The target is an HPr family phosphocarrier protein from Eubacteriales.

Target sequence: MYSVEISVNNATGLHARPAAQLVGKAQKFSSKLIIHYNGKQADIKSIISVLAAGIKSGSVVTLEAEGSDEVEAANAIKELIESFTD

Starting minibinder sequence: SDDEDEKDIEKRILRNIRKEVKDLLKKIKKKKDDELNSDLLEKLARIVPELKEIVKDFKKDKDDDDDDDDIEMLKEIEKLLSEFEKVLKRRMSD

Predicted structure:
Amino acid sequence: MYSVEISVNNATGLHARPAAQLVGKAQKFSSKLIIHYNGKQADIKSIISVLAAGIKSGSVVTLEAEGSDEVEAANAIKELIESFTD
Amino acid sequence: SDDEDEKDIEKRILRNIRKEVKDLLKKIKKKKDDELNSDLLEKLARIVPELKEIVKDFKKDKDDDDDDDDIEMLKEIEKLLSEFEKVLKRRMSD
Repeated sequence: MYSVEISVNNATGLHARPAAQLVGKAQKFSSKLIIHYNGKQADIKSIISVLAAGIKSGSVVTLEAEGSDEVEAANAIKELIESFTD
Repeated sequence: SDDEDEKDIEKRILRNIRKEVKDLLKKIKKKKDDELNSDLLEKLARIVPELKEIVKDFKKDKDDDDDDDDIEMLKEIEKLLSEFEKVLKRRMSD
């Protein structure tokens, strides 16, 4: 289990195209990837799960990764989310 | 190589949207009324416009040189989303 905090600073939050890009990236990794936000959990390999979570701009979320590539996956997802500039 | 990775990610995103919408539509059509509560239906109804926005965004990026498979997948996803919206409206009217 490896855990990181991620700042969602883009104007859209994890909706629309950022949400799709997140899901596409997450599916490249074998680890289980769960974002925790406001008492909700989102499996970030599922577009419906991410959209249902309603993660807004200005949020700080916790990503938990568990698997053989958990460190690489968590750091790559953190970098991706924090790179969104919409 | 980086350009190929970006194209692969886009195809992966489109395949995932198609699969999840198709699977969820199948589940909703099979569920009985007492297995679908109003909170679930309203959550799903909120998600459909977001999925439509994602598809619209991908369509704006397409040009004449894009792969025919990508264009056909976008058309299929649009058809699935239209059907999904119809099913949700029908079940929410019950």

All structures and outcomes here are computed predictions, not measurements.

## Mutant 1: I13Y, N16H, L51M

The I13Y, N16H, L51M mutant is predicted to bind less tightly than its parent, the starting design. On binder helix 1, Y13 adds contact with target V23, and H16 gains a hydrogen bond to target Q27. On helix 2, M51 trades the target's I47 and L51 for I48. Losing that nonpolar fit may outweigh the gains, though no substitution is isolated.

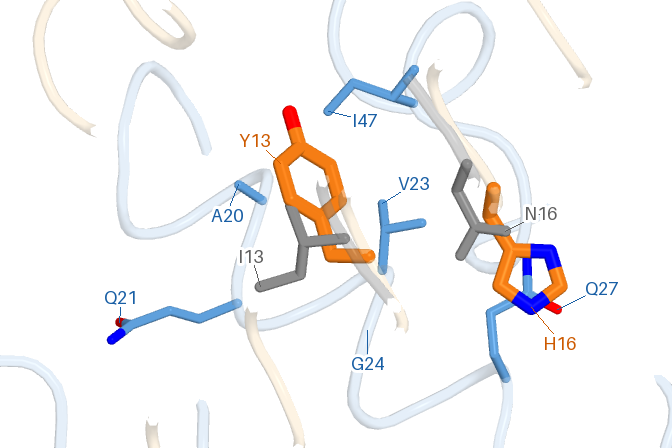
N16H and I13Y near target A20, V23, G24 and Q27, with old side chains gray, new ones orange and target residues blue. Here and below, any dashes link polar atoms that lie close in one sampled model; the text follows the consensus of the predictions, so the two can differ.

## Mutant 2: N16I, N37S

Introduce N16I and N37S, and predicted binding improves. Isoleucine keeps asparagine's contact with target Q27 and also reaches V23, a natural partner for a hydrophobic side chain. That is the likelier cause, since binder loop position 37 makes no steady contact. This mutant becomes the parent.

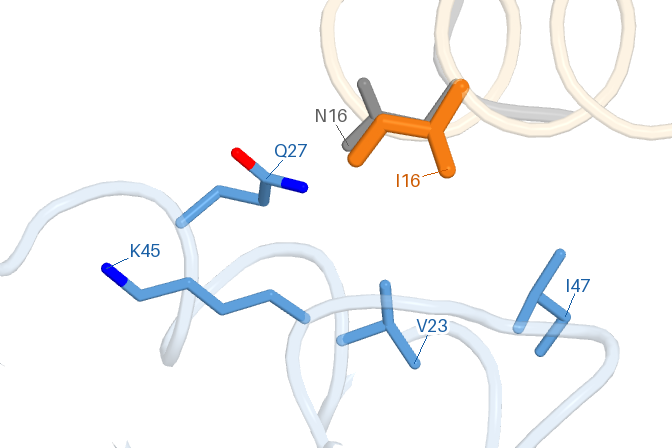
N16I beside target V23 and Q27.

## Mutant 3: R12G, I16Q, D61E

Compared with the parent, the binder carrying R12G, I16Q and D61E loses predicted affinity. G12 gives up target G24, while E61 preserves a salt bridge to target R17. Q16 leaves the target's V23 and Q27 to hydrogen-bond with the backbone of K45 and I47, and binder E20 loses its backbone bonds to target I47 and I48. The glutamine may be displacing a better-placed partner.

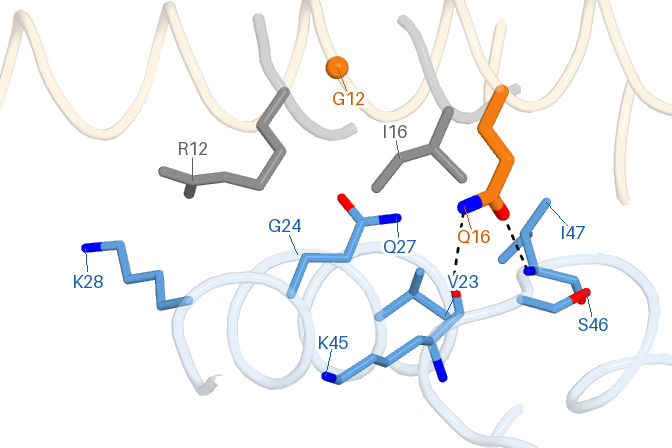
I16Q and R12G near target V23, G24, Q27, K45, S46 and I47.

## Mutant 4: I9F, A45L, D61E

Modelled with the target, the I9F, A45L, D61E mutant appears to be a stronger binder. Where I9 had no steady contact, F9 lies against target Q21 and G24, plausibly because glycine leaves room for a ring. On binder helix 2, L45 stays off the interface and E61 keeps its pairing with target R17, which binder E6 now joins. All three substitutions carry forward.

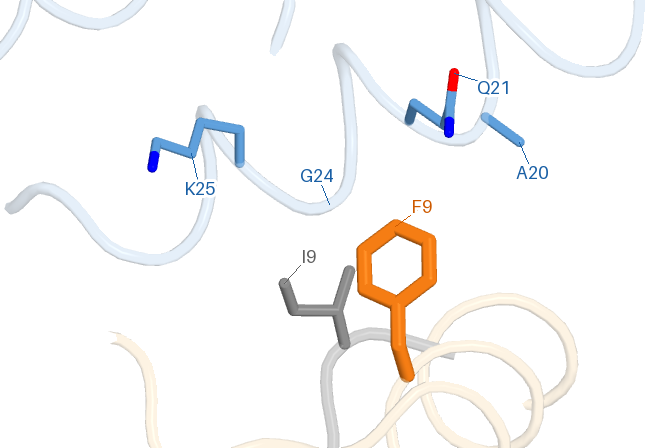
I9F beside target Q21 and G24.

## Mutant 5: R12G, E50A

With R12G and E50A, estimated affinity is close to the parent's. G12 loses arginine's packing and backbone hydrogen bond at target G24, but also removes a positive charge near target K28. On binder helix 2, A50 still touches the target's H15 and L51 without hydrogen-bonding to H15. These bonds seem dispensable, unless the effects cancel. The parent stays.

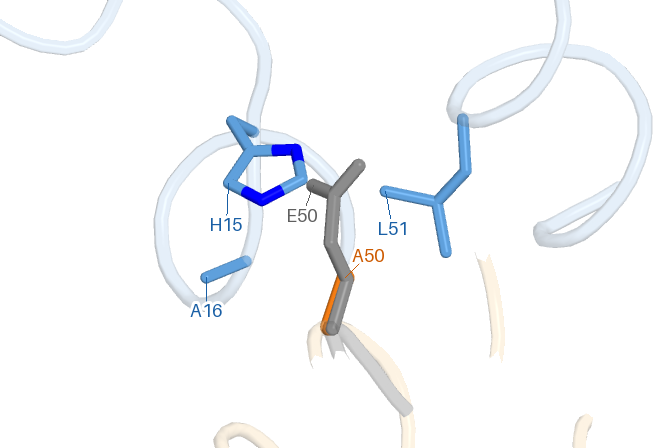
E50A beside target H15 and L51.

## Mutant 6: D2E, F9M

The model suggests that D2E and F9M leave affinity about where it was. Binder position 2, in a loop, makes no steady contact. M9 keeps target G24 and exchanges Q21 for K25 and K28, so a flexible nonpolar chain can apparently replace the ring. Binder E4 and E6 lose their salt bridges without evident cost. Neither substitution is kept.

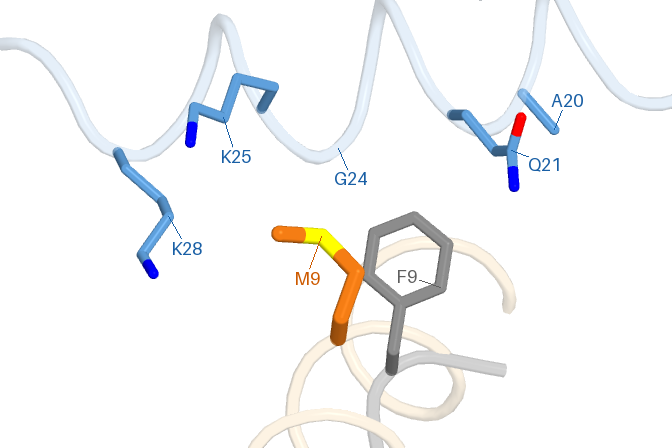
F9M near target Q21, G24, K25 and K28.

## Mutant 7: F9L, I13M, F58N

The F9L, I13M, F58N mutant is predicted to bind far less tightly than the parent. L9 retains only target G24, and M13 touches target A20 as isoleucine did. On binder helix 2, N58 loses phenylalanine's contact with target R17. Aromatic rings pack well against arginine, making this loss a plausible contributor, though the change at binder position 9 may also matter.

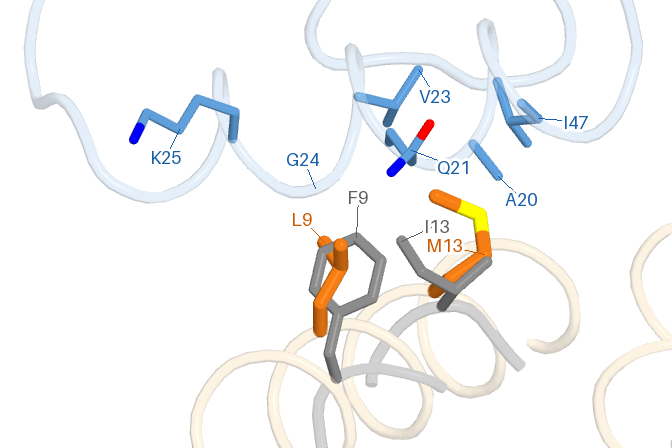
F9L and I13M near target A20, Q21 and G24.

## Mutant 8: R12H, I16M, E50L

Introduce R12H, I16M and E50L, and predicted binding declines sharply. H12 moves from the target's G24 and K28 to hydrogen-bond with Q27, while M16 keeps target V23 but swaps Q27 for I47. L50 loses the hydrogen bond to target H15, as alanine did harmlessly. The contacts do not explain so large a drop.

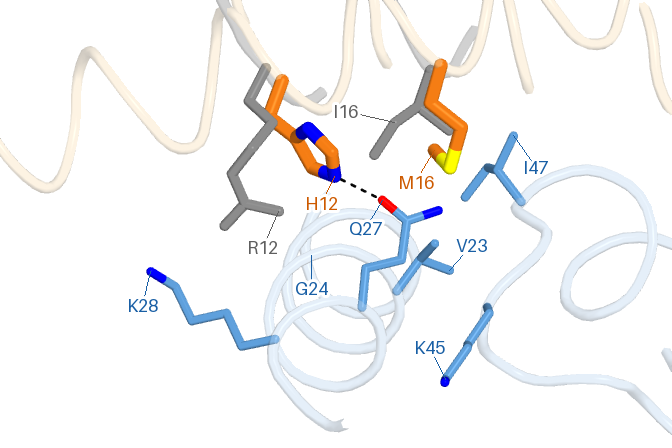
I16M and R12H near target V23, G24, Q27, K28 and I47.

## Mutant 9: E4D, F9M, V21F

Relative to the parent, the binder with E4D, F9M and V21F shows lower predicted affinity. The shorter D4 loses a salt bridge to target K28, and M9 contacts target G24 and K28. On binder helix 1, F21 presses against target I48, which valine only grazed, and binder E20 loses its packing there. Mutant 6 tolerated both M9 and the missing bridge, so crowding by F21 is a reasonable suspect.

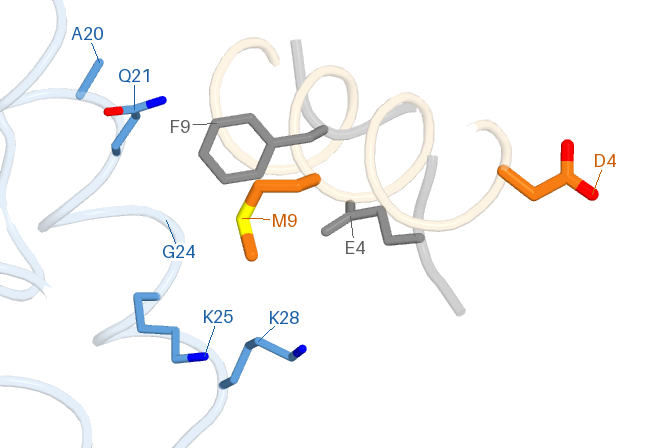
F9M and E4D near target Q21, G24 and K28.

## Mutant 10: D2E, E50A, D65E

In the modelled complex, the D2E, E50A, D65E mutant seems no different as a binder. Its loop positions 2 and 65 have no steady target contact. A50 again rests against the target's H15 and L51, reinforcing the impression that glutamate's hydrogen bond adds little. The parent is unchanged.

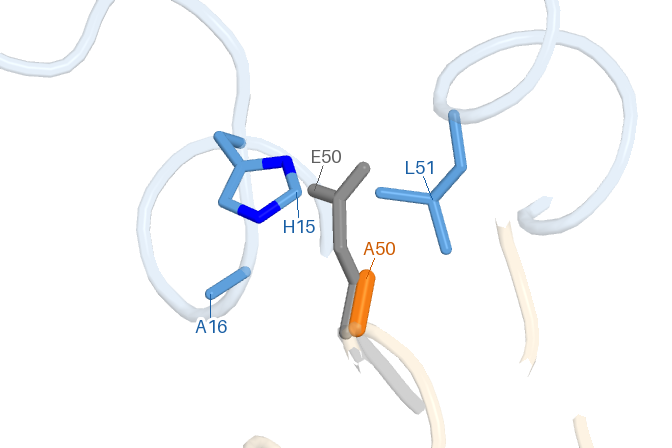
E50A next to target H15, A16 and L51.

## Mutant 11: E10Y, E53K, I54V

The estimated affinity of the E10Y, E53K, I54V mutant is near the parent's. Y10 forfeits a salt bridge to target R17, while K53 makes fuller contact with target A16. The smaller V54 keeps target A16 and A20 but loses I47, which binder I17 now touches, perhaps compensating. These substitutions are dropped.

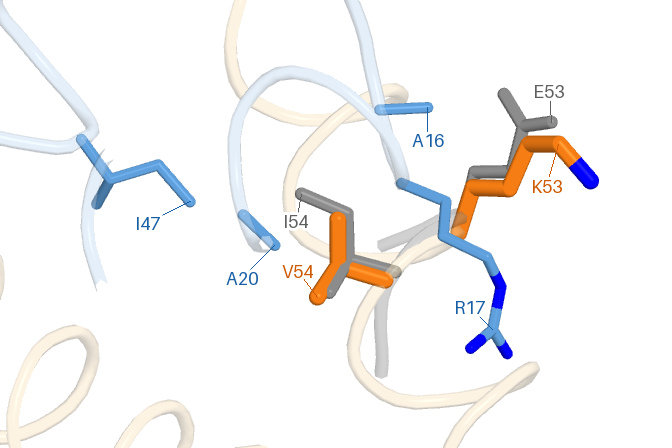
I54V and E53K near target A16, A20 and I47.

## Mutant 12: F9L, K43Y, F58Q

The model suggests that F9L, K43Y and F58Q leave affinity lower than before. On binder helix 2, Y43 adds a hydrogen bond to the backbone of target A52. However, L9 loses target Q21, Q58 loses target R17, and binder E6 and E10 no longer pair with that arginine. As in mutant 7, both rings go together, so their contributions cannot be separated.

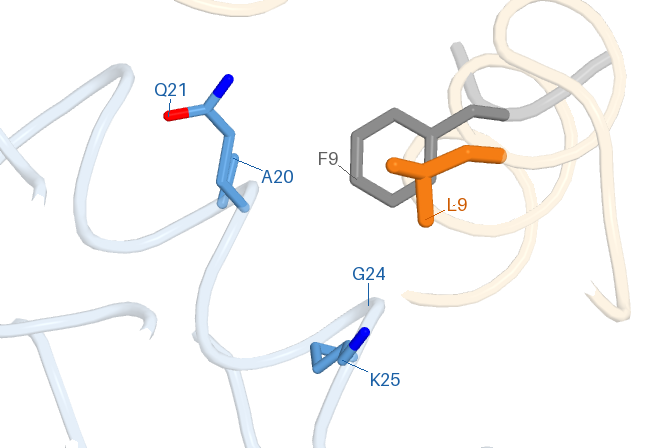
F9L beside target Q21 and G24.

## Mutant 13: I47V, K56E, S93N

The I47V, K56E, S93N mutant is predicted to bind more tightly than the parent. On binder helix 2, V47 touches the target's L51 and A52 just as isoleucine did. E56, and N93 on helix 3, make no steady contact. Elsewhere, binder I16 gains target I47 and binder E53 gains target A16, while binder F9 loses target G24. Valine may let the helices settle closer, but the contacts give no clear cause. This is the new parent.

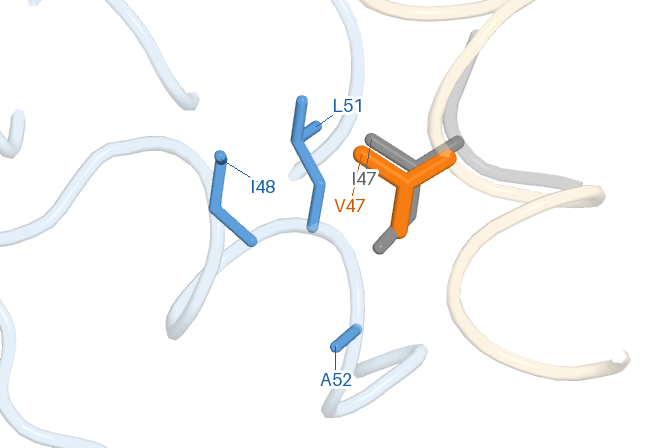
Binder I47V beside target I48, L51 and A52.

## Mutant 14: K19R, K43L, K52R

Introduce K19R, K43L and K52R, and predicted binding hardly shifts. Binder positions 19 and 52 remain off the interface. L43 keeps contact with target A52 and removes a positive charge near target K40, suggesting that this repulsion costs little. The parent stays.

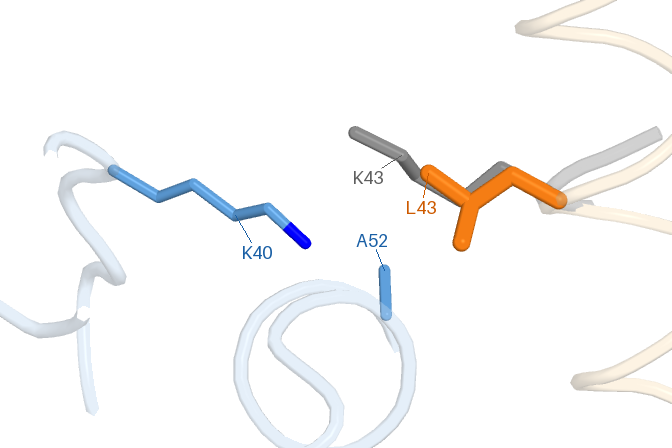
K43L near target K40 and A52.

## Mutant 15: E20L, E50L

Compared with the parent, the binder carrying E20L and E50L shows a large loss of predicted affinity. On binder helix 1, E20 hydrogen-bonds to target S46 and the backbone of target I47 and I48, where a helix begins and exposed amides suit a carboxylate. Leucine cannot accept these bonds and touches only I48. That probably matters greatly, but L50, which loses target H15, also appeared in the steep decline of mutant 8.

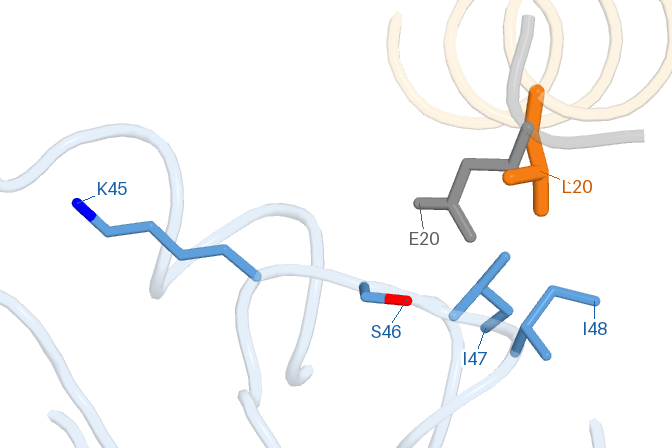
E20L beside target S46, I47 and I48.

## Mutant 16: D34S, E50A, K62V

Modelled with the target, the D34S, E50A, K62V mutant appears to bind much like the parent. Binder loop positions 34 and 62 make no steady contact. A50 retains only target L51, so losing target H15 seems tolerable, and any penalty from leucine at this position may reflect its branched bulk. Nothing is carried forward.

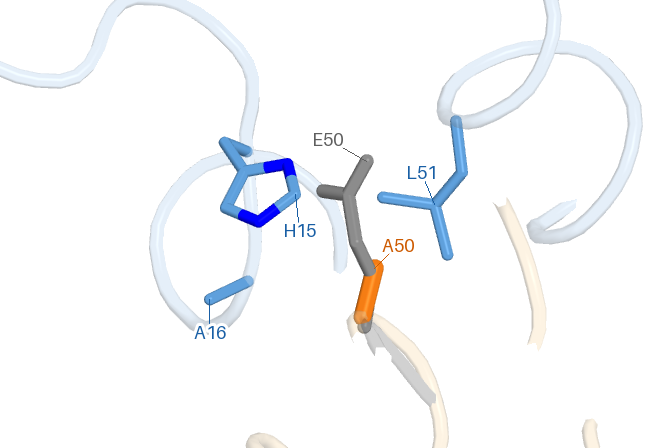
E50A near target H15 and L51.

## Mutant 17: E4D, K43R, F58L

With E4D, K43R and F58L, estimated affinity falls below the parent's. D4 loses the salt bridge to target K28, and R43 loses target A52 while remaining near the like-charged K40. L58 only brushes target R17. This time binder F9 is intact, which strengthens the case for a ring at position 58 without isolating it.

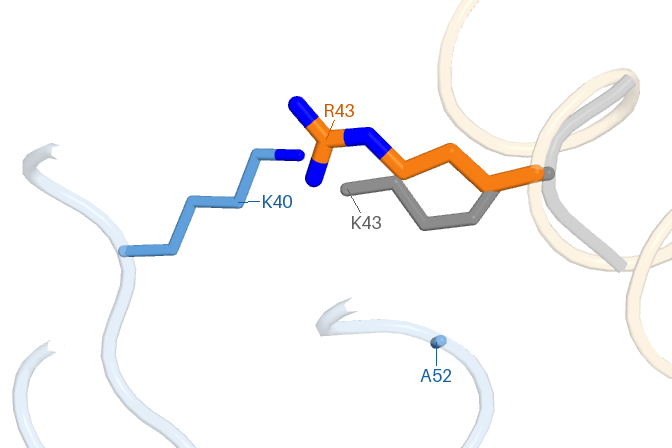
K43R near target K40 and A52.

## What the target asks of a binder

The best design is mutant 13, with a confidently modelled interface and much stronger predicted binding than the start. It carries I9F, N16I, N37S, A45L, I47V, K56E, D61E and S93N.

Final sequence: SDDEDEKDFEKRILRIIRKEVKDLLKKIKKKKDDELSSDLLEKLLRVVPELKEIVEDFKKEKDDDDDDDDIEMLKEIEKLLSEFEKVLKRRMND

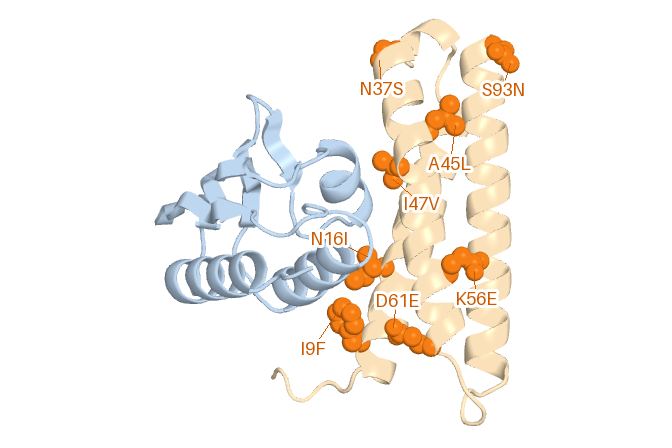
The final complex, with the target pale blue, the binder pale orange and side chains that differ from the start as orange spheres.

On binder helix 1, the predictions favor glutamate at 20 for the target's S46 and the backbone of I47 and I48. They favor isoleucine at 16 against target V23 and Q27, and phenylalanine or methionine at 9 near target G24.

On binder helix 2, they favor phenylalanine at 58 against target R17, with acidic binder residues such as E61 around that arginine. Aliphatic binder residues V47, L51 and I54, along with I13 and L24 from helix 1, cover the nonpolar surface formed by the target's A16, A20, I47, I48, L51 and A52. Binder position 50 accepts glutamate or alanine, while the arginine at 12 and individual peripheral salt bridges appear replaceable.

The predictions argue against replacing binder E20 or F58, placing polar residues at 16, adding bulk at 21, or using leucine at 9 or 50. Each warning is an inference from combined substitutions. Extra hydrogen bonds are no guarantee either: several mutants gain them while losing packing, and are predicted to bind more weakly.